# Fitting a nanobody to a helical patch on LexA

How does a binder cover exposed aromatic rings while accommodating the charged side chains and backbone groups around them? That is the problem posed by this largely helical site on LexA from Pseudomonadota, the repressor of the bacterial SOS response. All structures and outcomes here are computed rather than measured.

Target: MLRITTRQQEILEFIRNALENFGAPPTRAEIATAFGFASHNAAEEHLRALARKGLITLEPGSARGIRLVEQLGLPLIGSVADRQCRRR

Starting nanobody: QVQLVESGGGLVQAGASLRLSCAASGSISNYIILAMGWYRQAPGKQRELVAAIYTYDTNTNYADSVKGRFTISRDRAKNMVYLQMNSLKPEDTAVYYCNFKLFGRGGTQDSWGQGTQVTVSS

Computed backbone of the complex, before any changes:
Amino acid sequence: MLRITTRQQEILEFIRNALENFGAPPTRAEIATAFGFASHNAAEEHLRALARKGLITLEPGSARGIRLVEQLGLPLIGSVADRQCRRR
Amino acid sequence: QVQLVESGGGLVQAGASLRLSCAASGSISNYIILAMGWYRQAPGKQRELVAAIYTYDTNTNYADSVKGRFTISRDRAKNMVYLQMNSLKPEDTAVYYCNFKLFGRGGTQDSWGQGTQVTVSS
Repeated sequence: MLRITTRQQEILEFIRNALENFGAPPTRAEIATAFGFASHNAAEEHLRALARKGLITLEPGSARGIRLVEQLGLPLIGSVADRQCRRR
Repeated sequence: QVQLVESGGGLVQAGASLRLSCAASGSISNYIILAMGWYRQAPGKQRELVAAIYTYDTNTNYADSVKGRFTISRDRAKNMVYLQMNSLKPEDTAVYYCNFKLFGRGGTQDSWGQGTQVTVSS
């Protein structure tokens, strides 16, 4: 069973919101600010924990080098969306 | 543009209470608010954090000198942040500034209010 803490779920949602609303993931500093972490190193440690769980990937040397890993299979949504698109 | 307006400052005696308010206006809906907080600056001193509240956490951050006496709170619907100041001391005398940290296209920016004077007499 993959265990995701409440804090980890919140960080993933923040990254998703940034990508959806602004087209770019947040920096470590922006994560630290949003979550009240003492430093960007604390945000980095949270990000590394998420990456170890296979939930994100991190690009070295990039301030905004965070990518979400879509691990959930959503075949029901994909099938329903395909039929709905065809009817439109 | 986001604009912040503080209110609630004044002159009070030691031991009294004050409640500061900060209202945000303008294009606030173009941003994700990351954090809201109160800072203060006494004459001859650097501006220091008093209290902060973070959007994705229920935790608050208080300066050690105000823990147990000051409480930060917010109204998400009205985009307001408050500072309840109890058991005021002369050492709390300062200009108090409201700050919103905003995330939008192009990254993070700070919005600051004009400041409100709090003076605590002995």

Numbering runs sequentially along each chain, without an antibody scheme. Target residues are labelled LexA, and all others belong to the nanobody. The starting design, which engages the site with all three binding loops (CDR1 to CDR3), is the first running best.

## 1. Tyr56Ser and Gly104Lys

In CDR2, Tyr56 lies against LexA Phe14, Ala34 and Phe35 and shares a backbone hydrogen bond with that alanine. In CDR3, Gly104 grazes LexA Phe22. With both mutated, predicted affinity falls. No reliable pose emerges, and the two effects cannot be separated.

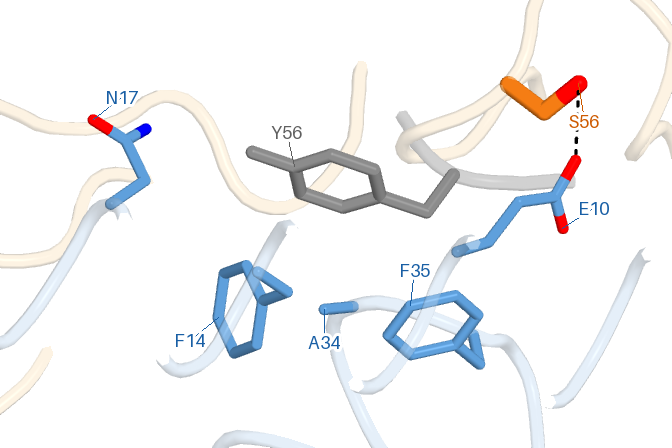
Tyr56Ser near LexA Phe14, Ala34 and Phe35, with the old side chain gray, the new one orange and target residues blue. Throughout, dashed lines are the polar contacts of just the one model drawn; the text counts only contacts that most of the models share.

## 2. Gly104Leu

Now only the glycine beside LexA Phe22 changes. The modelled interface deteriorates sharply, leaving no dependable pose. The loop may need glycine's small size or its unusual backbone freedom.

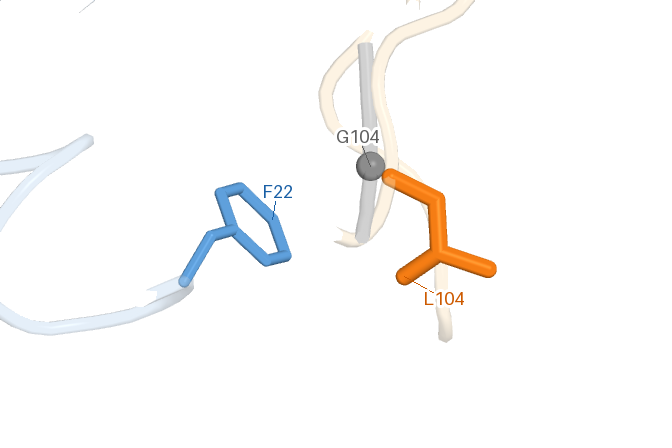
Gly104Leu laid onto the earlier pose, beside LexA Phe22.

## 3. Leu34Tyr and Gly107Thr

Leu34 in CDR1 nestles among LexA Phe14, Glu30, Thr33 and Ala34, while Gly107 in CDR3 brushes LexA Glu30 and Arg64. This design is a far poorer predicted binder and cannot be placed with confidence. Both mutations add bulk, so crowding at either position is plausible.

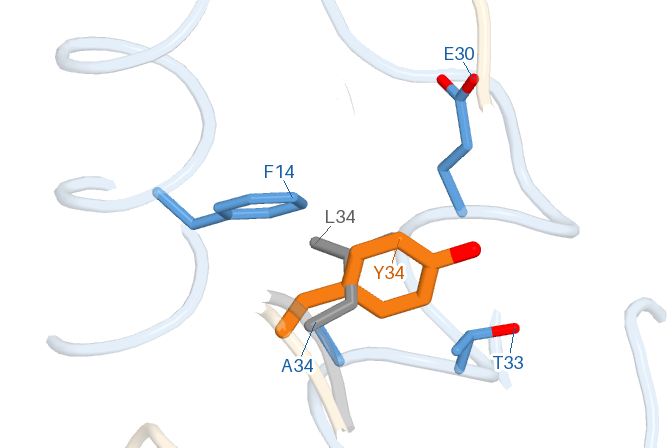
Leu34Tyr laid onto the earlier pose, among LexA Phe14, Glu30, Thr33 and Ala34.

## 4. Phe103Leu

Phe103 in CDR3 contacts LexA Phe14, Ala18, Phe22, Pro26 and Glu30. With leucine, predicted affinity rises, and this design becomes the running best.

Leu103 retains only LexA Phe14, Phe22 and Glu30, so extra contact does not explain the gain. A smaller, branched hydrophobic group may settle here more easily than a rigid ring.

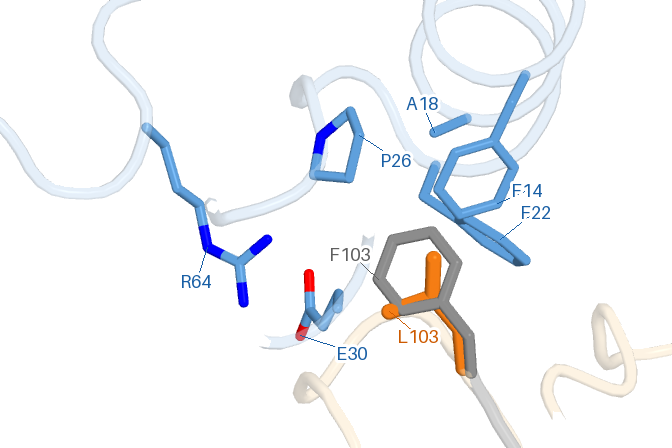
Phe103Leu among LexA Phe14, Ala18, Phe22, Pro26 and Glu30.

## 5. Tyr56Ser and Thr108Ser

Tyr56 covers LexA Phe14, Ala34 and Phe35, and Thr108 in CDR3 hydrogen-bonds to LexA Glu30. The modelled interface improves, and both serines are carried forward.

Ser56 has no persistent partner, Ser108 rests against LexA Glu30, and Leu103 loses LexA Phe14. However, Thr55 now presses on LexA Ala34, and Asn59 hydrogen-bonds to the backbone of LexA Phe35. CDR2 may have reseated favorably, although neither mutation can take sole credit.

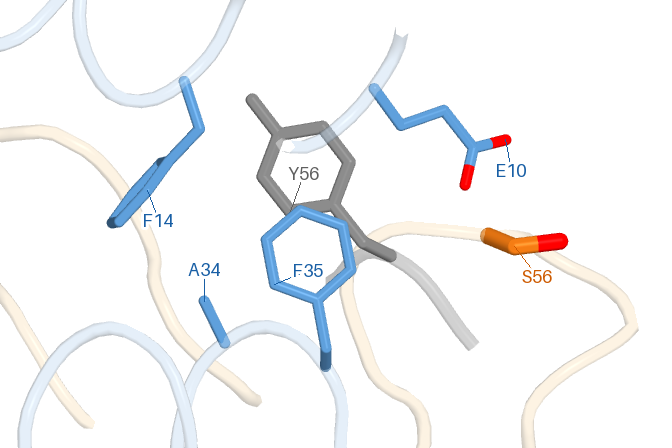
Tyr56Ser near LexA Glu10, Phe14, Ala34 and Phe35.

## 6. Ser56Gln

Ser56, which makes no lasting contact, becomes a longer amide. The mutation is predicted to weaken binding greatly.

Gln56 recovers the former tyrosine's contacts, and Asp57 forms a salt bridge with LexA Arg7. Meanwhile Thr55 loses its packing and backbone bond with LexA Ala34, and Ile32 loses LexA Ala18. The new arrangement apparently costs more than it returns.

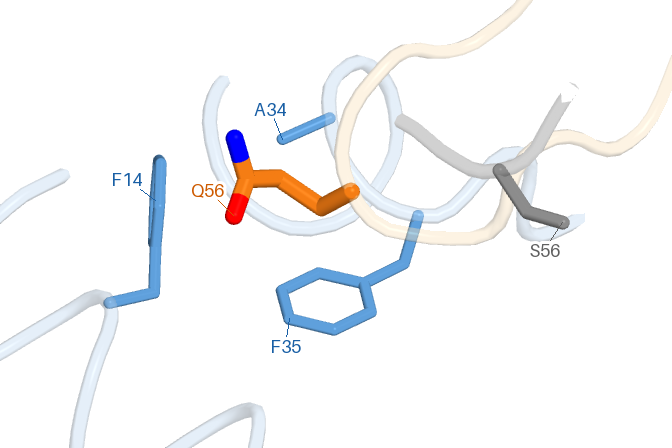
Ser56Gln near LexA Phe14, Ala34 and Phe35, with the old binder laid onto the new pose.

## 7. Thr55Ser and Ser56Gln

Thr55 in CDR2 touches LexA Ala34 and Phe35 and hydrogen-bonds to the alanine's backbone, whereas Ser56 is unengaged. Predicted affinity falls steeply. The nanobody adopts a different pose, with both new residues against LexA Phe22, suggesting that CDR2 has lost its usual footing.

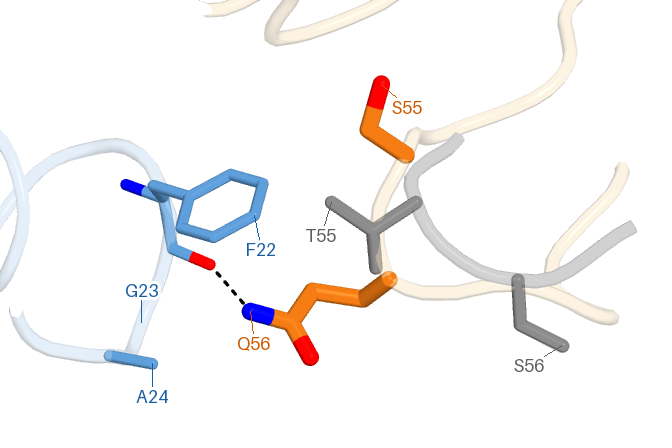
Thr55Ser and Ser56Gln near LexA Phe22, Gly23 and Ala24, with the old binder laid onto the new pose.

## 8. Thr55Ser

This mutation removes just a methyl group from the threonine against LexA Ala34 and Phe35. The result is a poorer predicted binder. Ser55 keeps the hydrogen bonds but loses the packing, which suggests that the methyl supplies useful nonpolar contact.

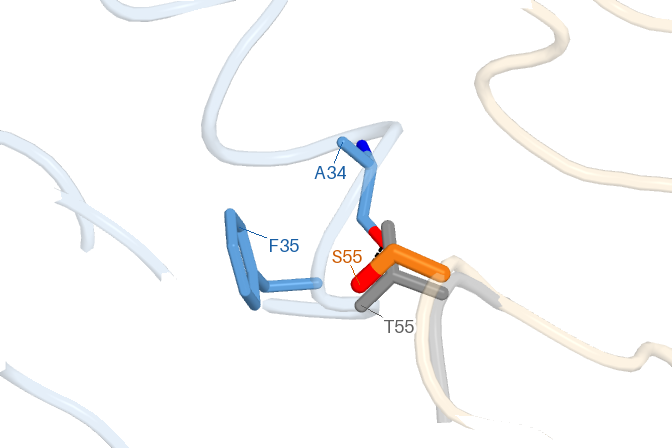
Thr55Ser beside LexA Ala34 and Phe35.

## 9. Tyr54Arg

Tyr54 in CDR2 lies across LexA Ala34, Phe35 and Gly36. With arginine, the modelled interface deteriorates severely and the pose becomes uncertain. A flexible, charged chain probably cannot replace a flat ring on this uncharged stretch, and nearby LexA Arg7 may repel it.

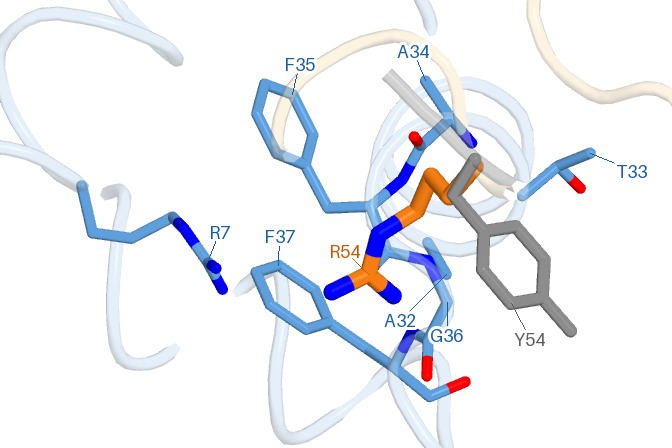
Tyr54Arg laid onto the earlier pose, near LexA Arg7, Ala34, Phe35 and Gly36.

## 10. Lys101Glu and Leu103Phe

In CDR3, Lys101 leans on LexA Thr33, and Leu103 on LexA Phe22 and Glu30. The pair is predicted to weaken binding substantially, and no trustworthy pose results. Phenylalanine was already the less favored choice at 103, and Glu101 may add repulsion from LexA Glu30.

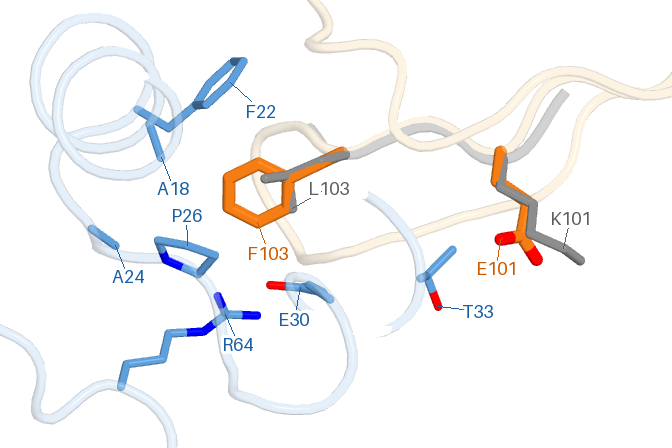
Leu103Phe and Lys101Glu near LexA Phe22, Glu30 and Thr33.

## 11. Met36Gln and Ser56Gln

Neither Met36 in CDR1 nor Ser56 consistently touches the target. Mutating both gives a much poorer predicted binder. Gln36 stays out of contact, and Gln56 engages LexA as in design 6. Since Ser56Gln alone caused a large decline, this says little about position 36.

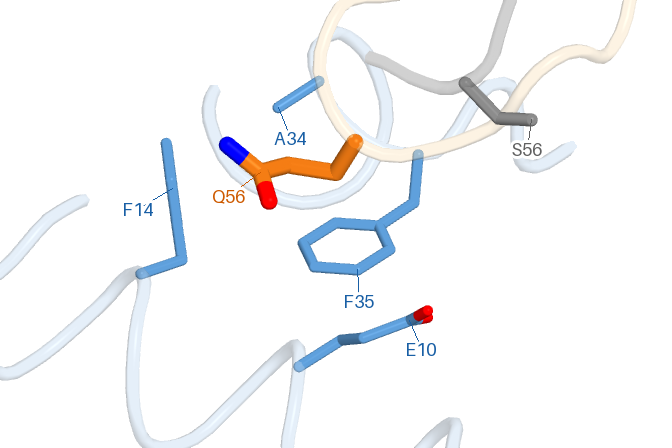
Ser56Gln near LexA Glu10, Phe14, Ala34 and Phe35, with the old binder laid onto the new pose.

## 12. Leu34Arg and Gly104Leu

Leu34 sits against LexA Phe14, Thr33 and Ala34, and Gly104 skims LexA Phe22. Predicted affinity falls a long way, with no settled pose. Burying a charge at 34 is probably costly, but Gly104Leu could account for the result by itself.

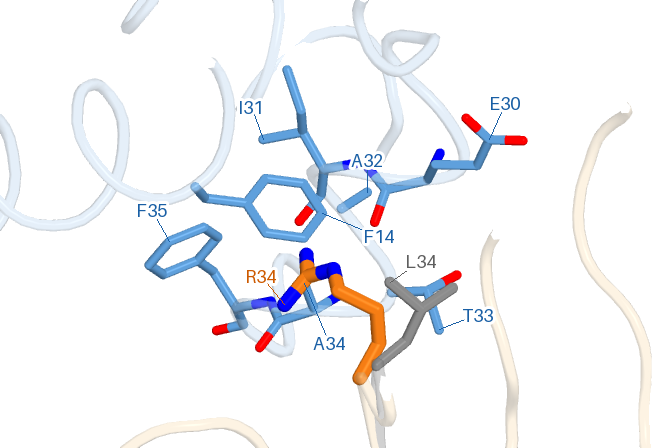
Leu34Arg laid onto the earlier pose, near LexA Phe14, Thr33 and Ala34.

## 13. Ile32Phe

Ile32 in CDR1 fits among LexA Phe14, Asn17, Ala18 and Phe22. The modelled interface deteriorates markedly. The pose shifts, and Phe32 meets LexA Asn17, Asn21 and Phe22. The ring seems too large for isoleucine's niche and ends up with more polar neighbors.

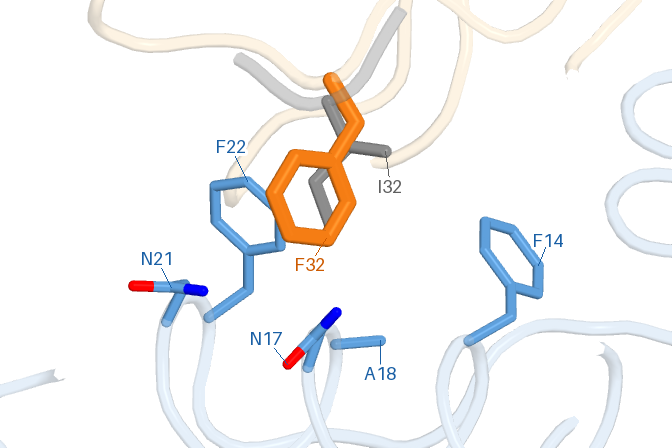
Ile32Phe among LexA Phe14, Asn17, Ala18, Asn21 and Phe22.

## 14. Leu103Glu and Arg105Glu

Both CDR3 residues touch LexA Phe22. Leu103 also meets LexA Glu30, and Arg105 hydrogen-bonds to the backbone of LexA Asn21. This is a far poorer predicted binder, without a convincing pose. Carboxylates are likely ill suited to covering a ring beside an acidic residue, though each mutation's share is unknown.

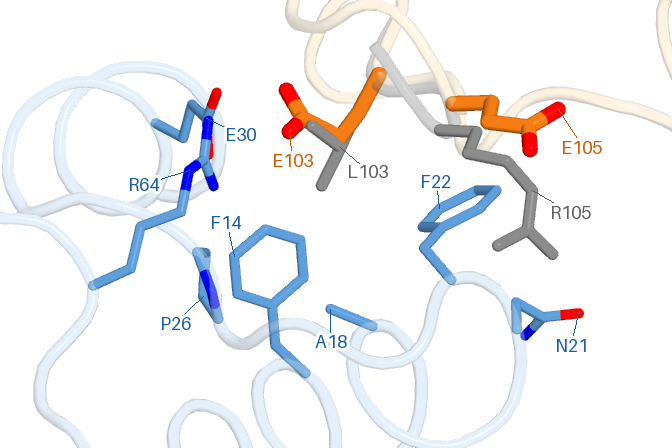
Leu103Glu and Arg105Glu laid onto the earlier pose, near LexA Asn21, Phe22 and Glu30.

## 15. Ser56Gln and Asp57Ser

In the running best, neither of these CDR2 residues has a stable target contact. Together the mutations are predicted to strengthen binding, and both are kept.

Gln56 again lies on LexA Phe14, Ala34 and Phe35, with a backbone bond to the alanine. Ser57 touches LexA Phe35 and hydrogen-bonds to its backbone, and Ser108 gains a hydrogen bond to LexA Glu30. Ile32 loses LexA Ala18, and Thr55 loses its packing on LexA Ala34 but keeps the backbone bond.

Only Asp57Ser separates this design from design 6, so serine is decisive when glutamine occupies 56. It may let the loop lie along the target backbone, whereas aspartate may draw it toward LexA Arg7.

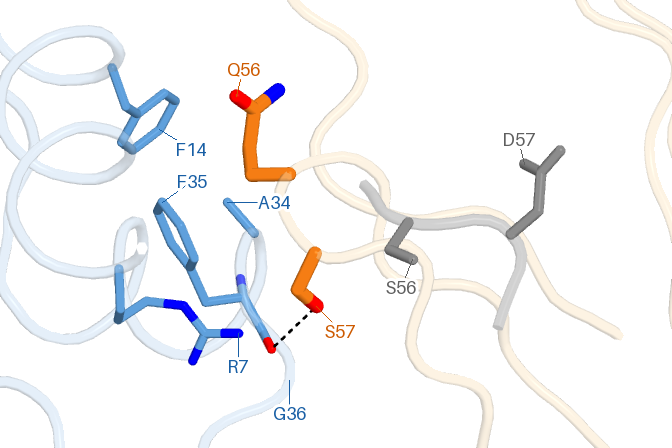
Ser56Gln and Asp57Ser near LexA Arg7, Phe14, Ala34 and Phe35, with the old binder laid onto the new pose.

## 16. Arg105Ala and Ser108Thr

Arg105 engages LexA Phe22 and the backbone of LexA Asn21, while Ser108 hydrogen-bonds to LexA Glu30 through both backbone and side chain. Predicted affinity falls.

Ala105 scarcely reaches LexA Phe22, and Thr108 lacks the backbone bond. Either loss could be responsible, and Leu103 regaining LexA Phe14 does not compensate.

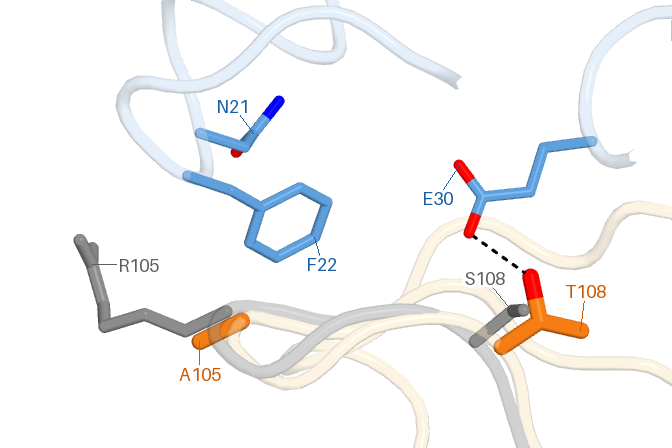
Ser108Thr and Arg105Ala near LexA Asn21, Phe22 and Glu30.

## 17. Ser57Asp and Leu103Phe

Ser57 holds LexA Phe35, and Leu103 contacts LexA Phe22 and Glu30. When both revert to their starting residues, the modelled interface deteriorates greatly.

Asp57 trades LexA Phe35 for the salt bridge with LexA Arg7, and Phe103 adds LexA Ala18. Designs 4, 6 and 15 suggest that both reversions contribute, despite these attractive-looking contacts.

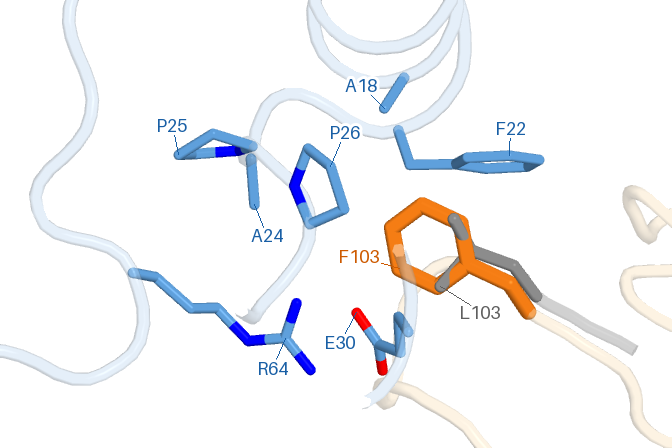
Leu103Phe near LexA Ala18, Phe22 and Glu30.

## What this site asks of a binder

Design 15 is the overall best. With Tyr56Gln, Asp57Ser, Phe103Leu and Thr108Ser, it is a far better predicted binder than the start, and its interface is modelled with confidence.

Final nanobody: QVQLVESGGGLVQAGASLRLSCAASGSISNYIILAMGWYRQAPGKQRELVAAIYTQSTNTNYADSVKGRFTISRDRAKNMVYLQMNSLKPEDTAVYYCNFKLLGRGGSQDSWGQGTQVTVSS

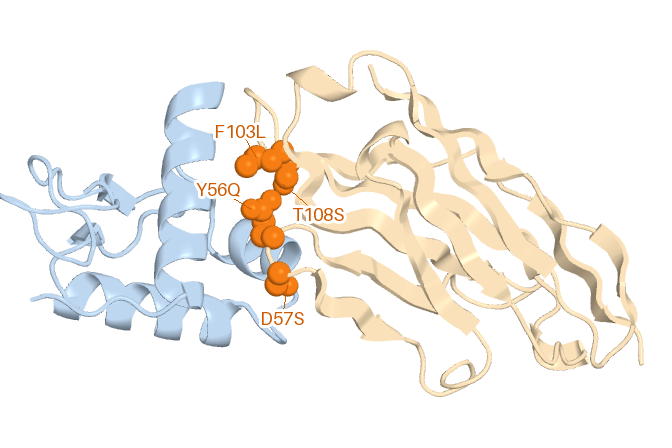
The final complex, with LexA pale blue, the nanobody pale orange and side chains that differ from the start as orange spheres.

Around LexA Phe14 and Phe22, the predictions favor medium-sized aliphatic side chains: Ile32, Leu34 and Leu103. Aromatic rings fare worse at 32 and 103, while position 34 was only changed alongside other mutations.

Along LexA Ala34 to Gly36, they favor a ring at 54, threonine at 55, and glutamine at 56 provided that serine follows at 57. This combination joins close packing to hydrogen bonds with the target backbone. In CDR3, the favored design keeps Lys101 against LexA Thr33, glycine at 104, a long hydrogen-bond donor at 105 and a small hydroxyl side chain at 108 facing LexA Glu30.

The predictions argue against bulk at 104, arginine at 54 and aspartate next to Gln56. Less directly, they disfavor acidic residues at 101, 103 and 105, and large or charged ones at 34. On this surface, modelled binding seems to depend more on how neighboring residues fit together than on adding a contact or a salt bridge.